Mutating a nanobody against a Hyphomicrobiales Transfer Agent protein

The target was a Transfer Agent protein from Hyphomicrobiales, possibly a single domain of it, and the binder was a nanobody of 124 residues. Every structure and every effect of a mutation was inferred by computer modelling, and none was measured.

Target sequence: MANRLRGEVEAVLDGERRTLCLTLGALAELETALKADDLGALARRFGEGRLKAREAIAVIGAGLRGAGQAVGDDEVAAMRIDGGAAGFVRLVGQLLEATFEGGEA

Starting nanobody: QVQLQESGGGLVQAGDSLRLSCAASGRSISSYTMGWFRQAPGKEREFVAGINRSGDSTHYADFVKGRFTISRDNVKNTVYLQMNSLKPEDTAVYYCAASGLRLLTAYEAAYNYWGQGTQVTVSS

Predicted complex (target, then binder):
Amino acid sequence: MANRLRGEVEAVLDGERRTLCLTLGALAELETALKADDLGALARRFGEGRLKAREAIAVIGAGLRGAGQAVGDDEVAAMRIDGGAAGFVRLVGQLLEATFEGGEA
Amino acid sequence: QVQLQESGGGLVQAGDSLRLSCAASGRSISSYTMGWFRQAPGKEREFVAGINRSGDSTHYADFVKGRFTISRDNVKNTVYLQMNSLKPEDTAVYYCAASGLRLLTAYEAAYNYWGQGTQVTVSS
Repeated sequence: MANRLRGEVEAVLDGERRTLCLTLGALAELETALKADDLGALARRFGEGRLKAREAIAVIGAGLRGAGQAVGDDEVAAMRIDGGAAGFVRLVGQLLEATFEGGEA
Repeated sequence: QVQLQESGGGLVQAGDSLRLSCAASGRSISSYTMGWFRQAPGKEREFVAGINRSGDSTHYADFVKGRFTISRDNVKNTVYLQMNSLKPEDTAVYYCAASGLRLLTAYEAAYNYWGQGTQVTVSS
């Protein structure tokens, strides 16, 4: 059960309900995997509708690991979500919103 | 549920200006990121412009090149698209859309509510 106040997001991946959260550790992981400027560029490319597939996979993977699941990005790349590509776009958007736009307004 | 209705389309000549309006009802647009999309015959619908909830951040597709301006009036519950220096390539049905995400994005999939569209035709 996701707690949106803590930045948690739920999704059904490969038919299994999973919690994702871009914790500080997950963000540090993303900074290491991407160059330091890439977190800002990530949000910008999402806003432009031009996010690279590898970036989306990295965000989702970091979110799953931040919520305690031991999954690799190559595993994430093979996952399916309800709504297909559109489902992944919405999940990435929810994670970025929960992380960069802050909590409740 | 927010309902969206576009207006202001029509037939104009290349170089002309046109202002589209998107009137919202049912809910205040102050809670929504708003966008304009367009679809030309035989083409996929594409992002034109977006504006965040407060109106202080906007994003435009590359083809806009400074010719279009999106704005919102949360008191009138209306979104506008000012289109200047129109080209025949701008001929399309223009759609207003609302997103539940606070983040401004060009991804069509992020927009939950859609208007019926208004036709814009630009002749030479």

Residues were numbered sequentially along each chain, without an antibody numbering scheme. The site on the target took in a helix end and loop from F46 to L51, a helical stretch from A86 to E101, and the loop beyond. The nanobody met it with CDR3, its third binding loop. A script chose the mutations, and each variant was compared with the parent sequence, the best design up to that point.

The first variant combined L101R and T105V in CDR3. The binder's L101 had packed against target F46, G93 and Q94, while its T105 lay against F46 and hydrogen bonded to that residue's backbone. The pair ranked far worse. The model could not place the nanobody with confidence, and neither mutation could be singled out as the cause.

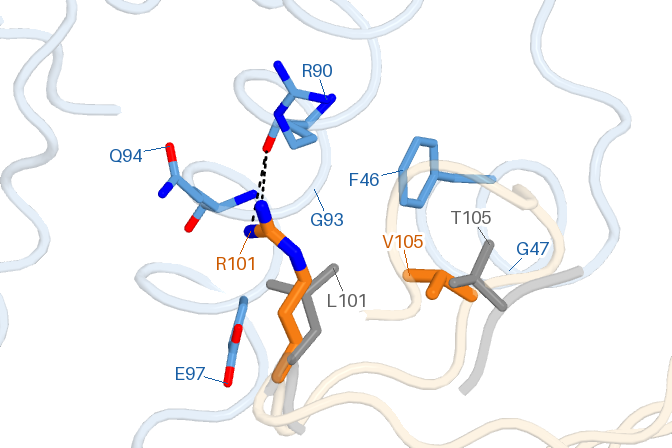
L101R and T105V near target F46, G93, Q94 and E97, with old side chains in gray, new ones in orange and target residues in blue. In every panel, a dashed line is a polar contact in that particular model; the text follows the consensus of the predictions, so the two can differ.

L101S replaced the same leucine with a small polar residue. It was predicted to be harmless, though no improvement, and the parent sequence stayed. The serine hydrogen bonded to target E97, and binder L103 picked up contact with target F46, which may have offset the lost leucine packing.

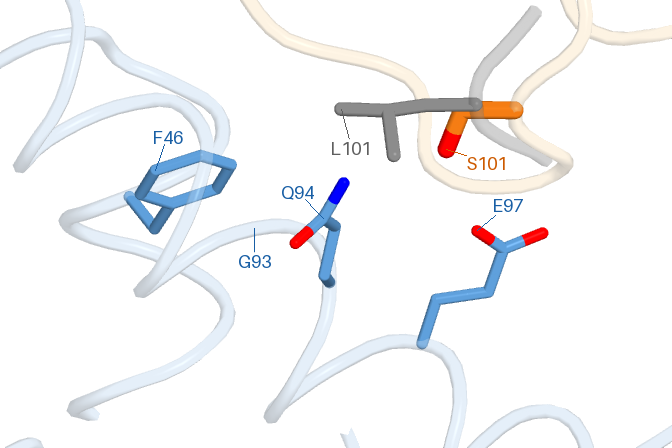
L101S with target F46, G93, Q94 and E97.

R102N came together with T105L. The binder's R102 had formed a salt bridge with target E97 and a hydrogen bond to the backbone of target G102, and T105 had held the backbone of F46. By the model, this variant was much less likely to bind. No reliable pose emerged, so the loss could not be divided between the mutations.

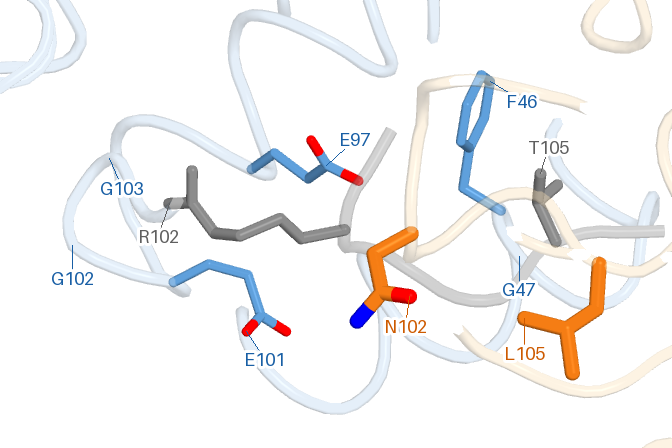
R102N and T105L with target F46, G47, E97 and G102.

L101N put an amide where the leucine had rested on target F46, G93 and Q94. It ranked far below the parent sequence. The asparagine only grazed target R90, G93, Q94 and E97, apparently giving up packing without securing a hydrogen bond in return.

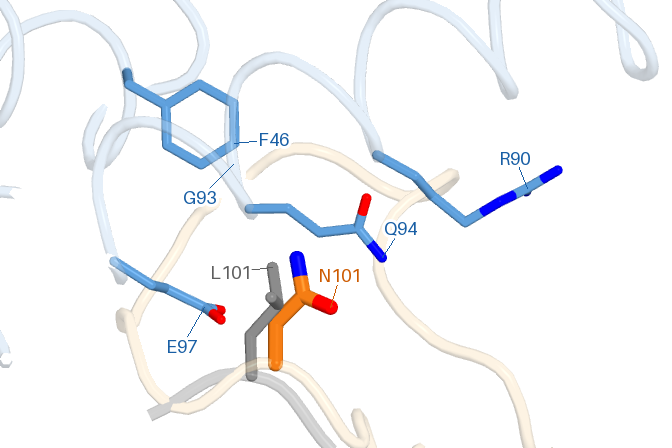
L101N with target F46, R90, G93, Q94 and E97.

A110V enlarged a CDR3 alanine that had made no consistent contact with the target. The mutation was predicted to be helpful and entered the parent sequence. The valine packed against target R90, while binder L101 gained contact with target E97 and binder T105 with target G47. The larger nonpolar group probably reached a surface that alanine had been too short to cover.

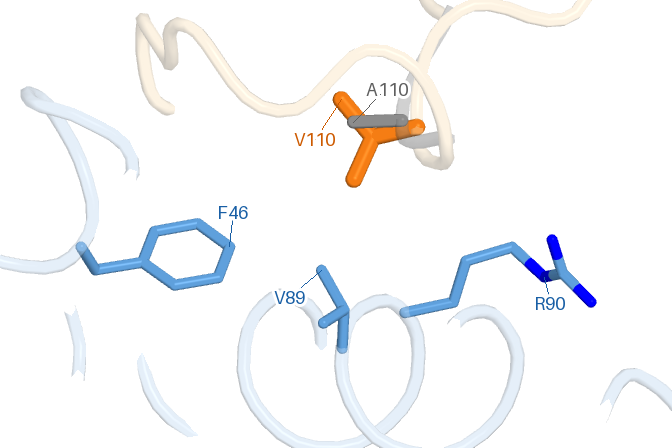
A110V with target F46, V89 and R90.

Y107V shortened a CDR3 tyrosine that had packed against target F46, G49, L51 and V89 and hydrogen bonded to the backbone of L51. This was expected to hurt badly. The model no longer settled on a pose, suggesting that valine was too small to replace the ring on this largely nonpolar patch.

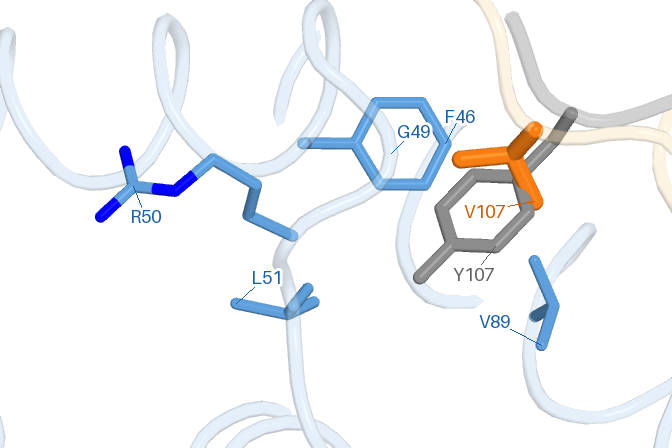
Y107V with target F46, G49, R50, L51 and V89.

The next variant paired G100R with Y107F. The binder's G100 had no lasting target contact, and Y107 still held its patch through both ring and hydroxyl. The variant ranked better, and both mutations were carried forward. The phenylalanine lost the hydrogen bond to target L51 but kept the packing and extended it to R50, while the arginine made no persistent contact. The hydroxyl therefore seemed dispensable. The gain could not be assigned to either mutation, since replacing a flexible glycine might also have shaped the loop.

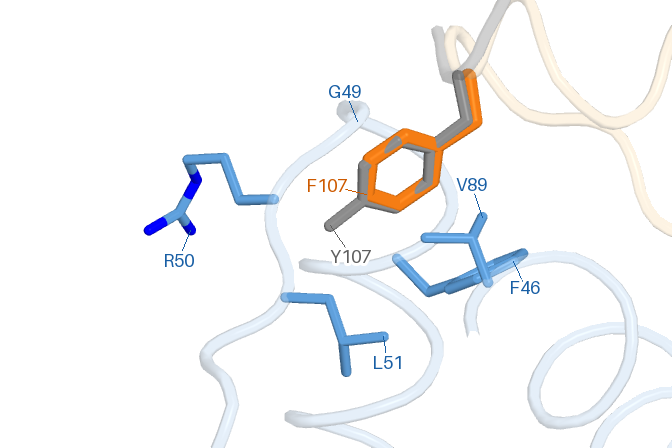
Y107F with target F46, G49, R50, L51 and V89.

L101K introduced a long, positively charged side chain where the leucine now touched target G93, Q94 and E97. The model judged binding much less likely. The lysine packed only against Q94 and formed no salt bridge with E97, and binder L103 lost a backbone hydrogen bond to E97. The charge seemed to have found no partner to repay the lost contacts.

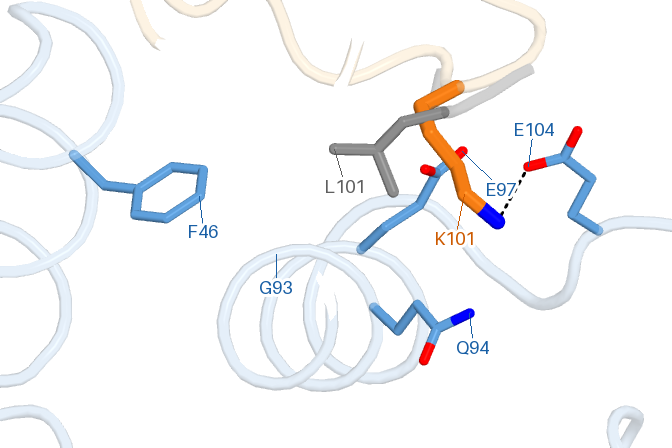
L101K with target G93, Q94 and E97.

F107S and A109V were made together in CDR3. The binder's F107 had covered target F46, G49, R50, L51 and V89, and its A109 had touched A86 and bonded through its backbone to R90. The combination was predicted to be very harmful. The valine kept the alanine's contacts and added target V89, but the serine merely brushed G49 and V89. Loss of the ring was the likelier cause, as with Y107V, although A109V was not tested alone.

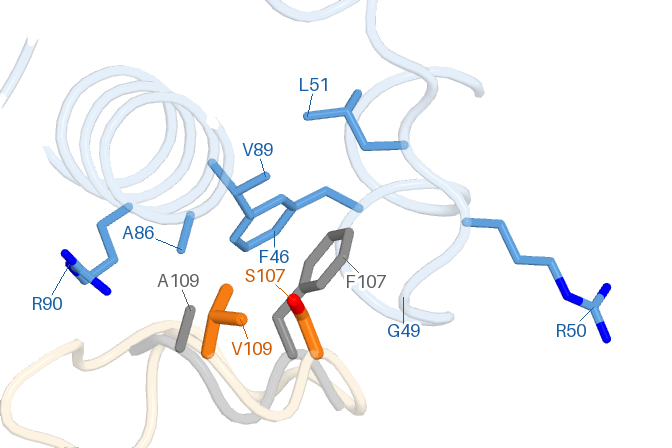
F107S and A109V with target F46, L51, A86, V89 and R90.

T105V, now by itself, exchanged a hydroxyl for a methyl group. The threonine had packed against target F46 and G47 and hydrogen bonded to the backbone of F46. The variant ranked far worse. Valine, nearly the same shape, retained the packing but could not make the bond, pointing to the hydroxyl as the important feature. This might also have contributed to the losses in both earlier pairs that replaced T105.

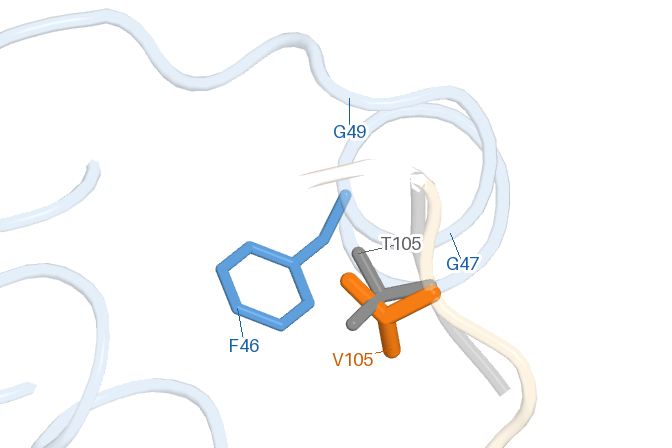
T105V with target F46, G47 and G49.

R102N was also tried alone, removing an arginine that packed against target E97 and E104 and formed a salt bridge with E97. The nanobody was about as likely to bind as before, by the model, and the mutation was not adopted. The asparagine kept the hydrogen bond from its backbone to E97. The salt bridge thus appeared optional in this parent sequence, which cast suspicion on T105L in the earlier pair.

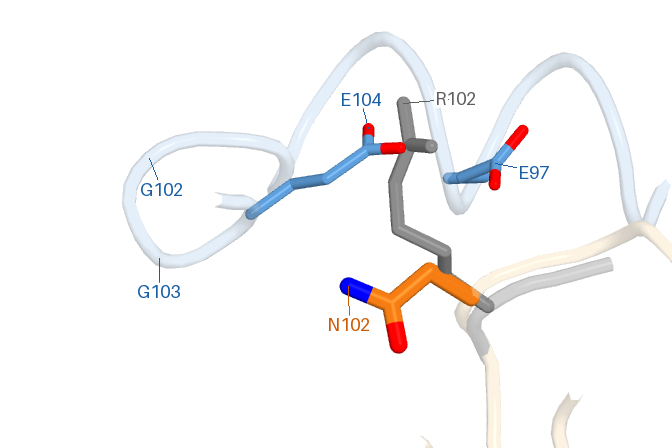
R102N with target E97, G102 and E104.

H59E, in CDR2, was combined with L101S. The binder's H59 had rested against target E48, and its L101 against G93, Q94 and E97. The ranking hardly moved, and the parent sequence was retained. The new glutamate sat near the like charge of E48, and the serine made only a glancing contact with E97. Any repulsion was evidently mild or offset elsewhere, perhaps by a hydrogen bond gained between binder R102 and the backbone of target G102.

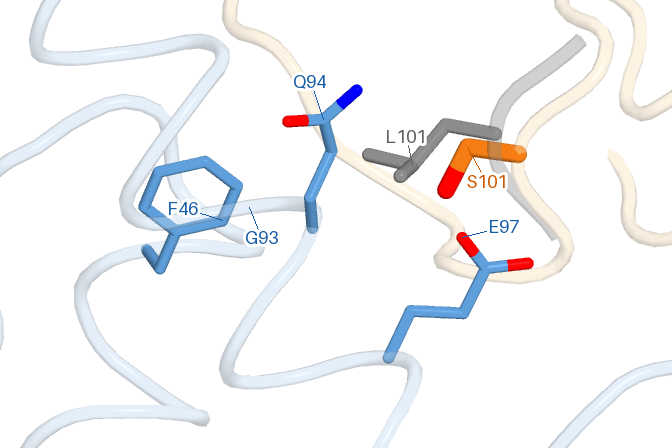
L101S with target F46, G93, Q94 and E97.

L101H set an imidazole ring in place of the leucine on target G93, Q94 and E97. A large harmful effect was predicted. The histidine still packed against G93 and Q94 and hydrogen bonded to E97, although binder L103 lost its backbone bond to E97. That bond had also vanished in harmless variants, so the contacts did not explain the result.

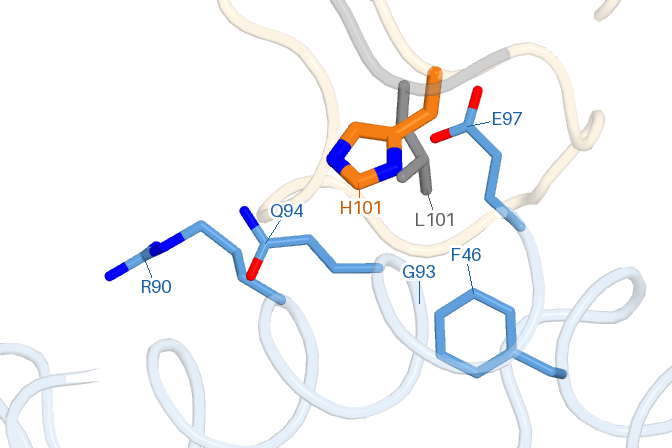
L101H with target R90, G93, Q94 and E97.

L101N was tried again, in a parent sequence that now carried G100R, Y107F and A110V and whose leucine touched target G93, Q94 and E97. This time it was expected to help, and it was kept. The asparagine hydrogen bonded to the backbone of G93 and packed against E97. Binder R102 gained a bond to the backbone of target E101, and binder V110 reached target F46. The intervening mutations may have positioned the loop so that the amide could find a partner it had missed before.

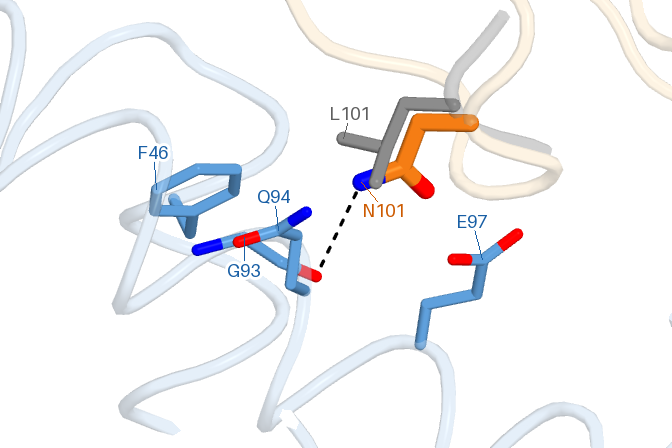
L101N with target F46, G93, Q94 and E97.

R102Y replaced an arginine that by then formed a salt bridge with target E97 and hydrogen bonds to the backbone of target E101, G102 and E104. It ranked much worse than the parent sequence. The tyrosine retained the backbone bond to E97 and packed against E97 and E101, but lost the other polar contacts. Because asparagine had been tolerated earlier, lost charge alone was a doubtful explanation. The rigid ring may have fitted poorly, or the arginine's bonds may have mattered more in this parent sequence.

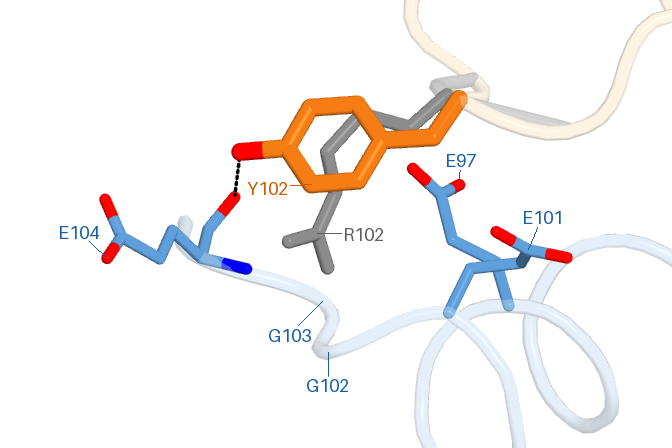
R102Y with target E97, E101, G102 and E104.

F107D placed a short acidic side chain where the ring had spanned target F46, G49, R50, L51 and V89. Binding became far less likely, by the model. The aspartate touched only G49, and the binder also lost the bond from N101 to target G93 and the salt bridge from R102 to target E97. A charge probably suited this nonpolar patch poorly, and losing the ring seemed to disturb the rest of the loop.

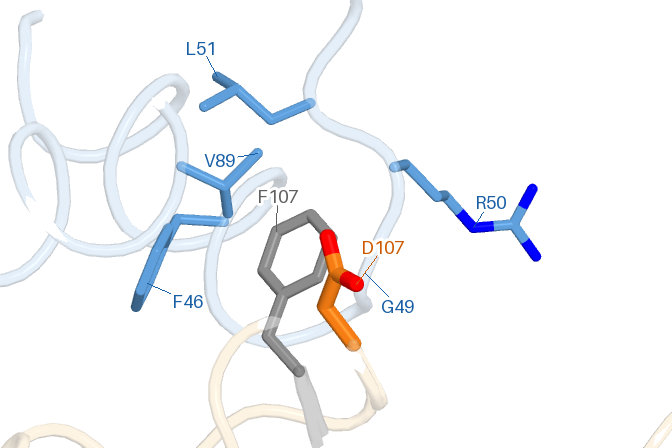
F107D with target F46, G49, R50, L51 and V89.

The best design overall carried G100R, L101N, Y107F and A110V. It ranked far better than the starting nanobody, and its interface was predicted with confidence.

Final nanobody: QVQLQESGGGLVQAGDSLRLSCAASGRSISSYTMGWFRQAPGKEREFVAGINRSGDSTHYADFVKGRFTISRDNVKNTVYLQMNSLKPEDTAVYYCAASRNRLLTAFEAVYNYWGQGTQVTVSS

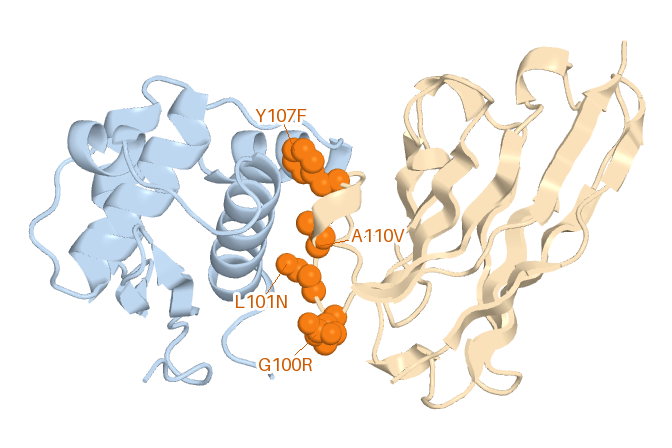
The whole final complex, with the target in pale blue, the binder in pale orange and the side chains that differ from the start as orange spheres.

The predictions favored a CDR3 that combined nonpolar packing around target F46 with hydrogen bonds to the target's backbone. They called for an aromatic ring at binder position 107, over target F46, L51 and V89, and disfavored small or acidic replacements. At binder position 105 they favored threonine, whose hydroxyl bonded to the backbone of F46, over nonpolar substitutes. Valine was preferred to alanine at position 110. Binder L103, A106 and A109 also contributed contacts, against target L96 and E97, G47 and E48, and A86 respectively, but none was mutated alone.

Near target G93 and E97, the model accepted leucine or serine at binder position 101, favored asparagine only after other CDR3 changes, and disfavored lysine and histidine. At binder position 102, arginine suited the acidic end of the target helix, asparagine was tolerated in the one parent sequence where it was tried alone, and tyrosine was a residue to avoid.